Mutating a nanobody against LSm1

The target is U6 snRNA-associated Sm-like protein LSm1 from Mesangiospermae.

Target sequence: MPWSDADHTLFSSSLASYLDRKILILLRDGRKILGTFRSFDQYANIVLEGTSERVMVGNLYCDIPLGLYVIRRENVVLIGERESAEEELSPHMTCVSAAEIKRAQKAEKDAAELKGSMRKRMEFLDFD

Starting nanobody (VHH), numbered sequentially along the chain: EVQLVESGGGLVQAGGSLRLSCVASGITIENEALAWYRQPPGNERDWVATILGDMTDYADSVKGRFTVSRDNAKNTLYLQMNSLEPEDTATYYCWDLQLDIWGQGTLVTVSS

Predicted complex (target, then binder):
Amino acid sequence: MPWSDADHTLFSSSLASYLDRKILILLRDGRKILGTFRSFDQYANIVLEGTSERVMVGNLYCDIPLGLYVIRRENVVLIGERESAEEELSPHMTCVSAAEIKRAQKAEKDAAELKGSMRKRMEFLDFD
Amino acid sequence: EVQLVESGGGLVQAGGSLRLSCVASGITIENEALAWYRQPPGNERDWVATILGDMTDYADSVKGRFTVSRDNAKNTLYLQMNSLEPEDTATYYCWDLQLDIWGQGTLVTVSS
């Protein structure tokens, strides 16, 4: 969506209602960030404390600690209360270690890169 | 154009101390959110410490032993590591969270 000075002001005003709350932020790249919202600047860059990235691969998940963290406003898709994120975990999700989830995530990424590389080769062959 | 270059890594005995440096060029670090991450051998990068303005934060595994700081005149981020343990063996990276720029890393090996 296009941003204007008016849109930025309205977003910042709405953002203030989340101060000191435990929130979930969905980023444009699909990452889910959980943390306590502590401050934002005039450009609505968001500072979180006690921050974790929730990584989910198949039925596995892990909350990987990030600590004090800053999120740029252009990367934010959605902000909500963390309690809703906890309710979204289904009962058959399995919490695993950071090492396990990172290995699973890498395997999924490697498979996606192989698929993407094949698609790029097919697109190259289709050039007119 | 913007670069972060880590240095100060090396071999140190358990219980020892080491100070890492991350020199920035192409950007003034005074108002940047900067972090140290580490990658133990055969593992992924783990968060170590973050500094933003006067705020600092540390992973539980390093609290009380590691201190992050900066020297704005030298445009340099530091990580003071005390009471080092073999589990601290890793390649240490500095990261600018806002620009999403990483350094190349500096290796720290802690022997028992």

All structures and effects here are computed rather than measured, and each outcome comes from comparing predicted interfaces.

Round 1. The way I see it, D57->E in the binder's CDR2 is a predicted gain for binding over the starting design. D57 packs on target G67 and L68 and hydrogen-bonds to the L68 backbone. The longer glutamate keeps these contacts, packs on target E49 and adds a hydrogen bond to the target's G50 backbone. That reach seems to outweigh the like charge of E49 and two losses elsewhere: binder A33's packing on target V70, and binder T50's hydrogen bond to L68. This variant becomes the reference, the best design so far.

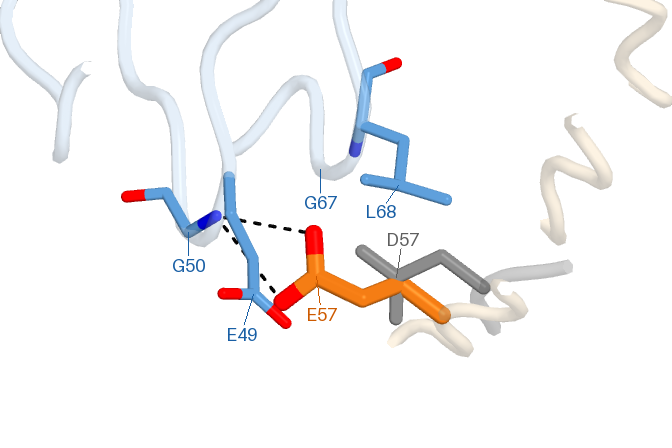
D57->E beside target E49, G50, G67 and L68, with the old side chain gray, the new one orange and target residues blue. Here and below, any dashes link polar atoms that lie close in one sampled model; some don't hold up in repeat predictions, and the text doesn't count them.

Round 2. Carrying L97->F in CDR3, the binder is predicted to be greatly impaired relative to the reference. Leucine packs on target Y69 and V70, whereas the phenylalanine variant has no reliable placement on the target. A rigid ring may be too bulky against this strand.

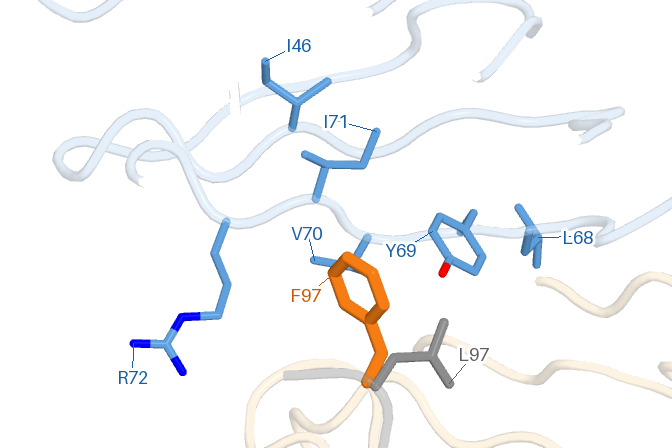
L97->F laid onto the reference pose, near target Y69 and V70.

Round 3. The E57->P variant is expected to show far weaker binding than the reference. No convincing complex emerges. Proline cannot reproduce glutamate's hydrogen bonds to the target backbone at G50 and L68, and it may also distort CDR2.

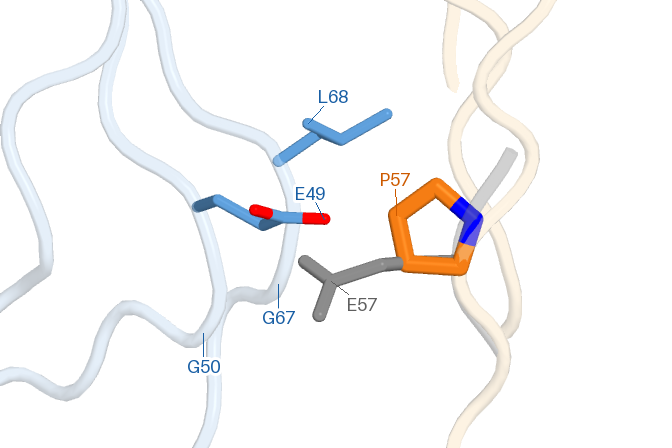
E57->P laid onto the reference pose, with target E49, G50, G67 and L68.

Round 4. Following E57->Y, the target is predicted to be bound much worse than by the reference. The binding mode becomes uncertain. Tyrosine can form hydrogen bonds, but its hydroxyl sits beyond a large ring and probably cannot meet the backbone groups that glutamate reaches.

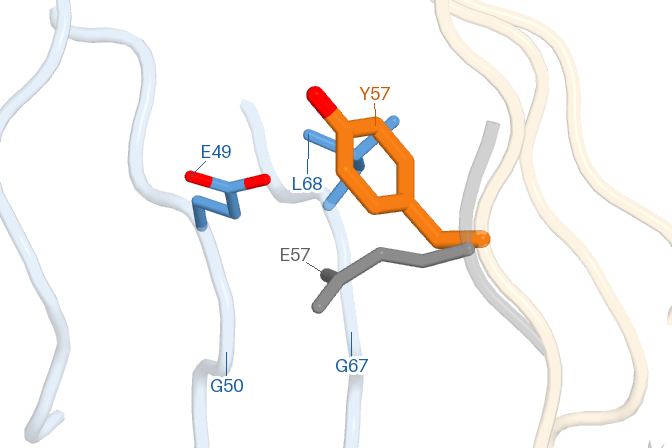
E57->Y superposed on the reference pose, with target E49, G50, G67 and L68.

Round 5. As I read it, L52->I in CDR2 is a non-event for predicted binding. Leucine packs on target V47, and isoleucine packs on L68 and V70 as well. Either isomer seems to suit this hydrophobic patch, and the wider contact brings no clear benefit. The reference keeps L52.

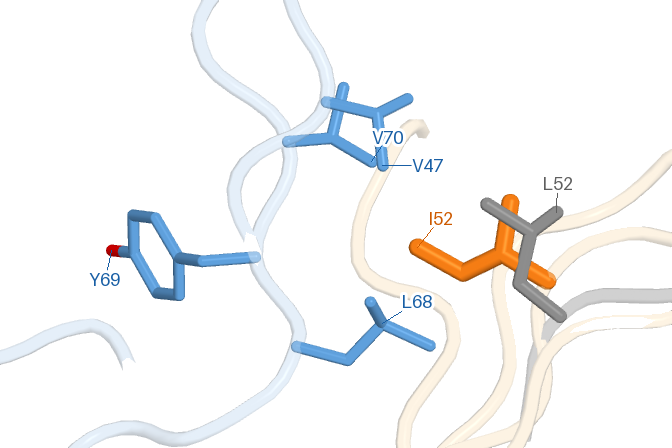
L52->I among target V47, L68, Y69 and V70.

Round 6. With E57->L, the binder's modelled binding falls far below that of the reference. The variant finds no dependable pose. Leucine removes the like charge beside target E49 but cannot hydrogen-bond through its side chain, which suggests that those bonds matter more than the repulsion.

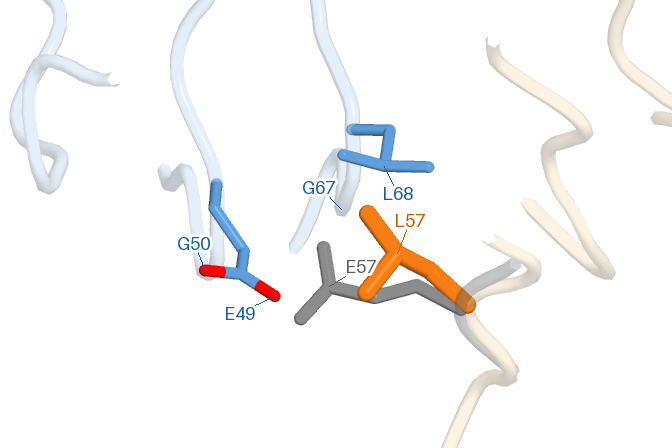
E57->L placed on the reference pose, with target E49, G50, G67 and L68.

Round 7. The Q98->N variant, altered in CDR3, is predicted to bind far more weakly than the reference. Glutamine only grazes target V70 and R72, yet shortening it by one methylene leaves the complex poorly defined. Such light contacts do not explain so large an effect.

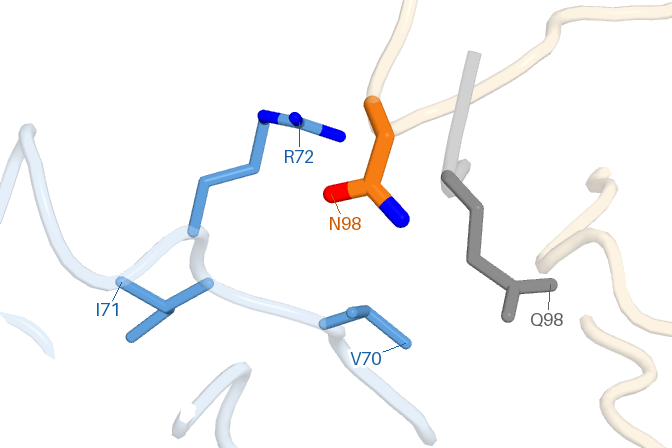
Q98->N near target V70, I71 and R72.

Round 8. After T56->K in CDR2, the target is expected to be held much less well than by the reference. T56 has no lasting contact with the target, and the lysine variant cannot be placed with confidence. The contacts offer no explanation, though a long positive side chain might disturb the neighbouring binder E57.

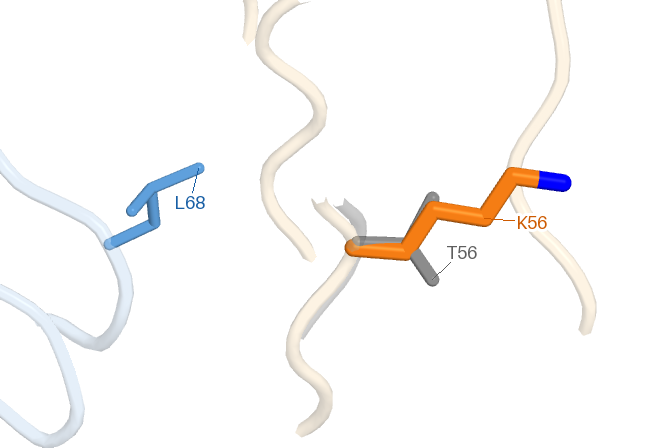
T56->K with target L68.

Round 9. To my eye, W95->F in CDR3 is a loss for predicted binding. Tryptophan packs on target Y69, while phenylalanine makes no consistent target contact. The smaller ring probably falls short of the tyrosine, so aromatic character alone seems insufficient.

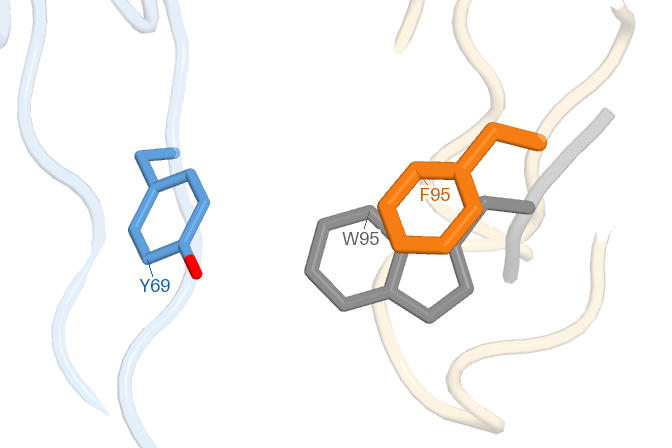
W95->F beside target Y69.

Round 10. Carrying T50->G in CDR2, the binder is computed to be severely impaired next to the reference. Threonine packs on target L68, and with glycine no credible pose remains. Removing the side chain likely leaves a gap and loosens the binder's backbone.

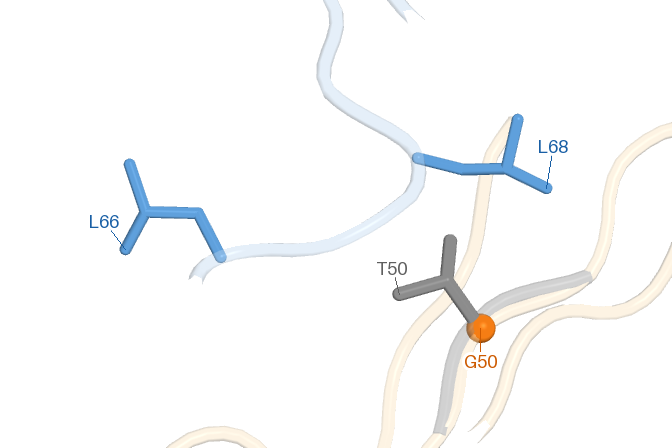
T50->G laid onto the reference pose, with target L66 and L68.

Round 11. The T50->Y variant is expected to show much weaker binding than the reference. Again the placement is unreliable. Tyrosine probably crowds the space where threonine meets target L68. Taken with glycine, this suggests a site that needs a small side chain.

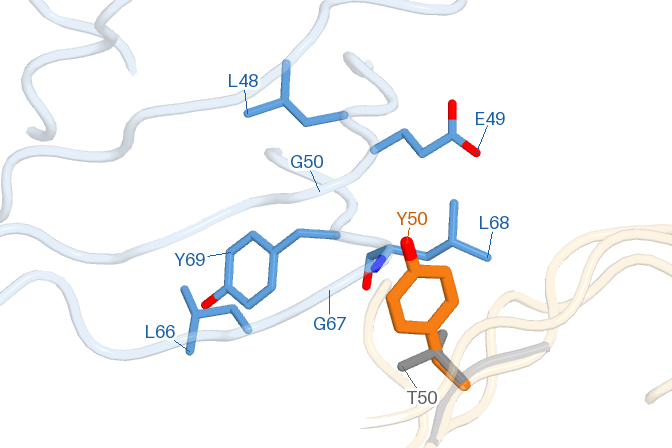
T50->Y superposed on the reference pose, near target E49, L66, G67 and L68.

Round 12. Following E57->S, the target is predicted to be bound far worse than by the reference. No clear binding mode survives. Serine is polar but uncharged, and probably too short to bridge the target backbone at G50 and L68.

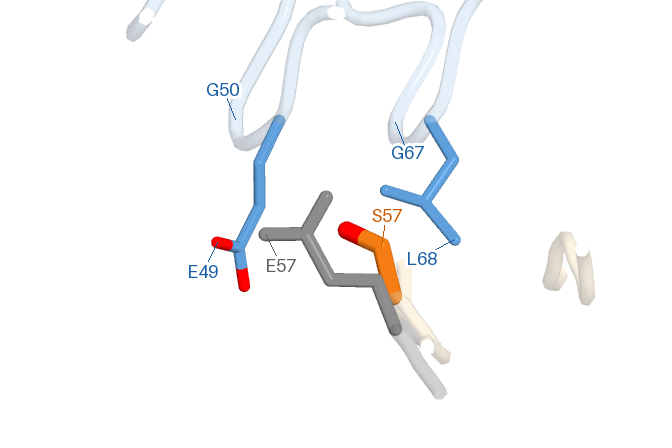
E57->S with target E49, G50, G67 and L68.

Round 13. The way I see it, L52->T is a large loss for predicted binding. Leucine's packing on target V47 gives way to an uncertain pose. Threonine is branched like the tolerated isoleucine but smaller and polar, so hydrophobic bulk appears to be what counts.

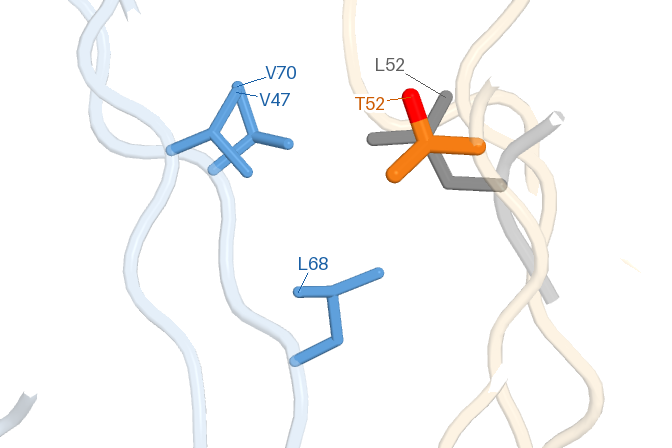
L52->T near target V47, L68 and V70.

Round 14. Bearing A33->W in CDR1, the binder is predicted to fare far worse than the reference. Alanine just brushes target V70, and the tryptophan variant has no trustworthy pose. A faint contact need not mean there is room for a large ring.

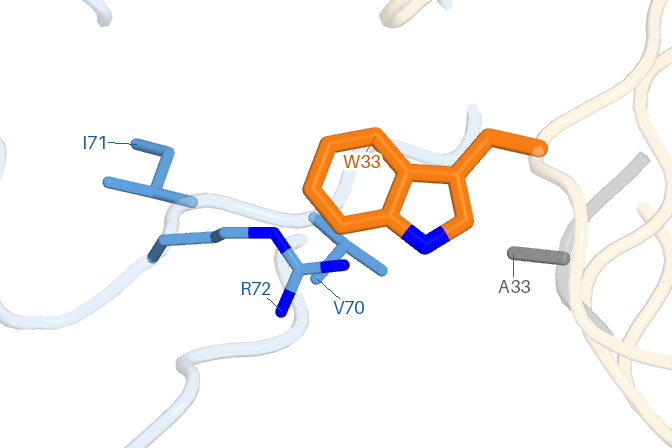
A33->W near target V70, I71 and R72.

Round 15. The L97->Q variant is expected to show far stronger binding than the reference. Glutamine preserves leucine's packing on target Y69 and V70 and adds a hydrogen bond to the V70 backbone. A slim, flexible side chain with an amide tip seems to suit this strand, offering polar bonding that both leucine and phenylalanine lack. This variant, with E57 and Q97, becomes the reference.

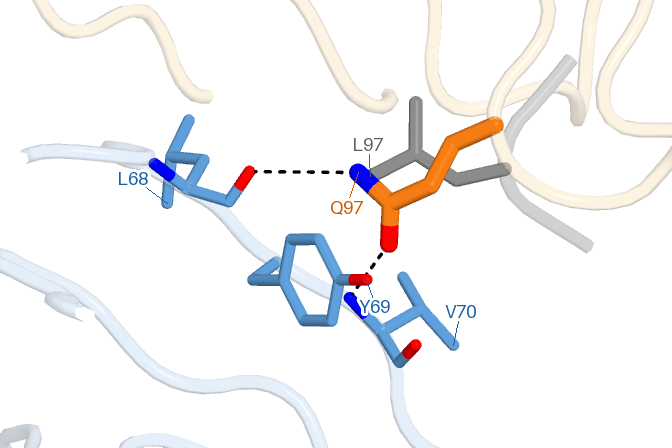
L97->Q beside target L68, Y69 and V70.

Round 16. Following E57->K, the target is predicted to be bound much worse than by the new reference. Lysine might look like a partner for target E49, but no convincing complex forms. Its amine cannot accept hydrogen bonds as a carboxylate does, which is probably what the target backbone at G50 and L68 needs.

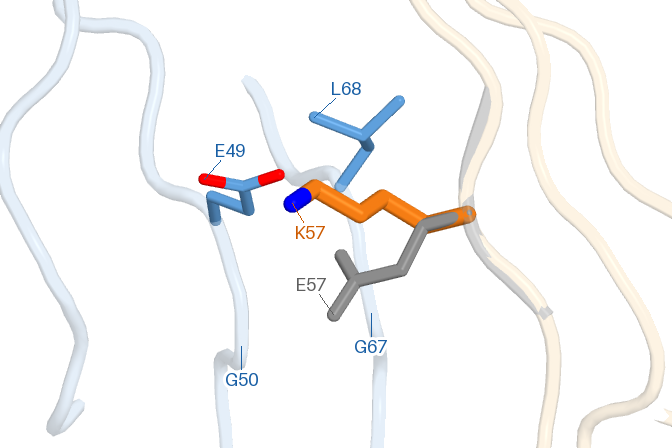
E57->K laid onto the reference pose, with target E49, G50, G67 and L68.

Round 17. As I read it, M55->G in CDR2 is a loss for predicted binding. Methionine packs on target L68, which glycine scarcely reaches. The likely cost is lost hydrophobic cover over that leucine.

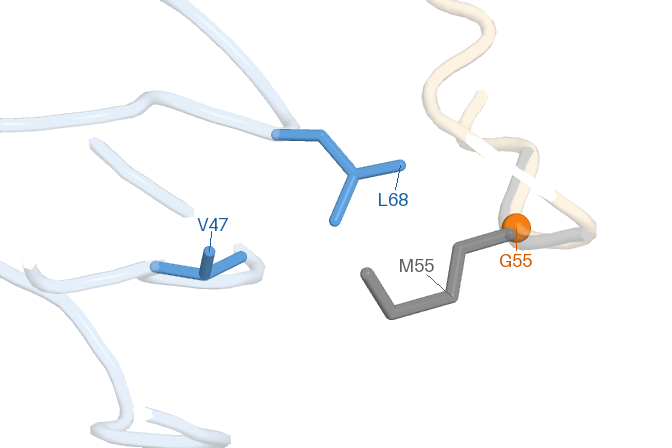
M55->G near target V47 and L68.

Round 18. Carrying Q98->D, the binder is predicted to be greatly impaired relative to the reference. Glutamine lightly touches target R72, whereas aspartate forms a salt bridge with target K32 in a different pose. The new ion pair apparently does not make up for leaving the earlier arrangement. Both shorter replacements at 98 fare badly, for reasons the contacts leave unclear.

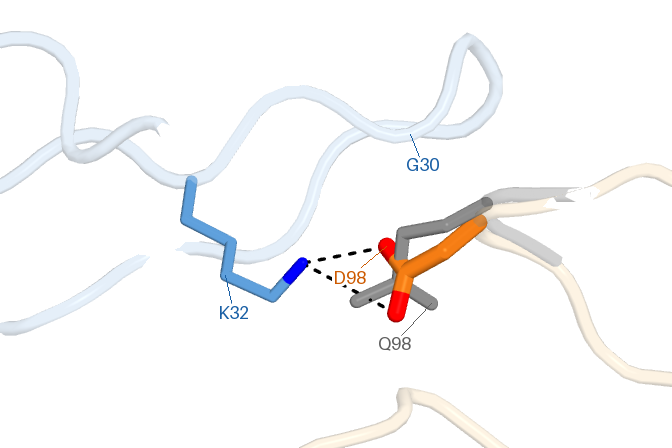
Q98->D with the earlier binder laid onto the new pose, near target G30 and K32.

The best design overall comes from round 15 and carries D57->E and L97->Q. It is predicted to bind far better than the start, and its modelled interface is moderately confident.

Final sequence: EVQLVESGGGLVQAGGSLRLSCVASGITIENEALAWYRQPPGNERDWVATILGDMTEYADSVKGRFTVSRDNAKNTLYLQMNSLEPEDTATYYCWDQQLDIWGQGTLVTVSS

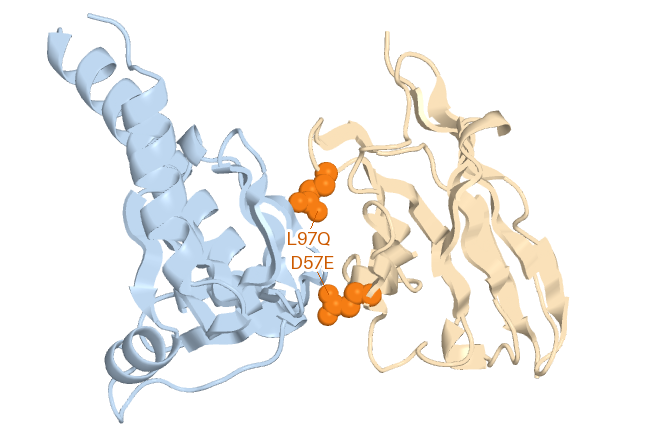
The whole final complex, with the target pale blue, the binder pale orange and the side chains of D57->E and L97->Q as orange spheres.

The predictions favor a binder that packs along the target from P65 to V70 while hydrogen-bonding to its backbone. Binder position 57 wants a carboxylate, preferably glutamate, which reaches target G50 and L68 despite the nearby E49. Position 97 does best with glutamine, which both packs on the strand and bonds to the V70 backbone.

Around these, the models favor leucine or isoleucine at binder position 52 against target V47, a compact threonine at 50 and methionine at 55 against L68, and tryptophan at 95 against Y69. In the binder's framework, W47 packs on target P65, L66 and G67 and hydrogen-bonds to the L66 backbone, while E44 rests on the helical K102. Neither framework residue is tested by mutation.

The predictions argue against large rings at binder positions 33, 50 and 97, against trimming 50, 52, 55 or 95, and against giving up the acid at 57. They also favor keeping T56 and Q98, although these make little or no contact with the target.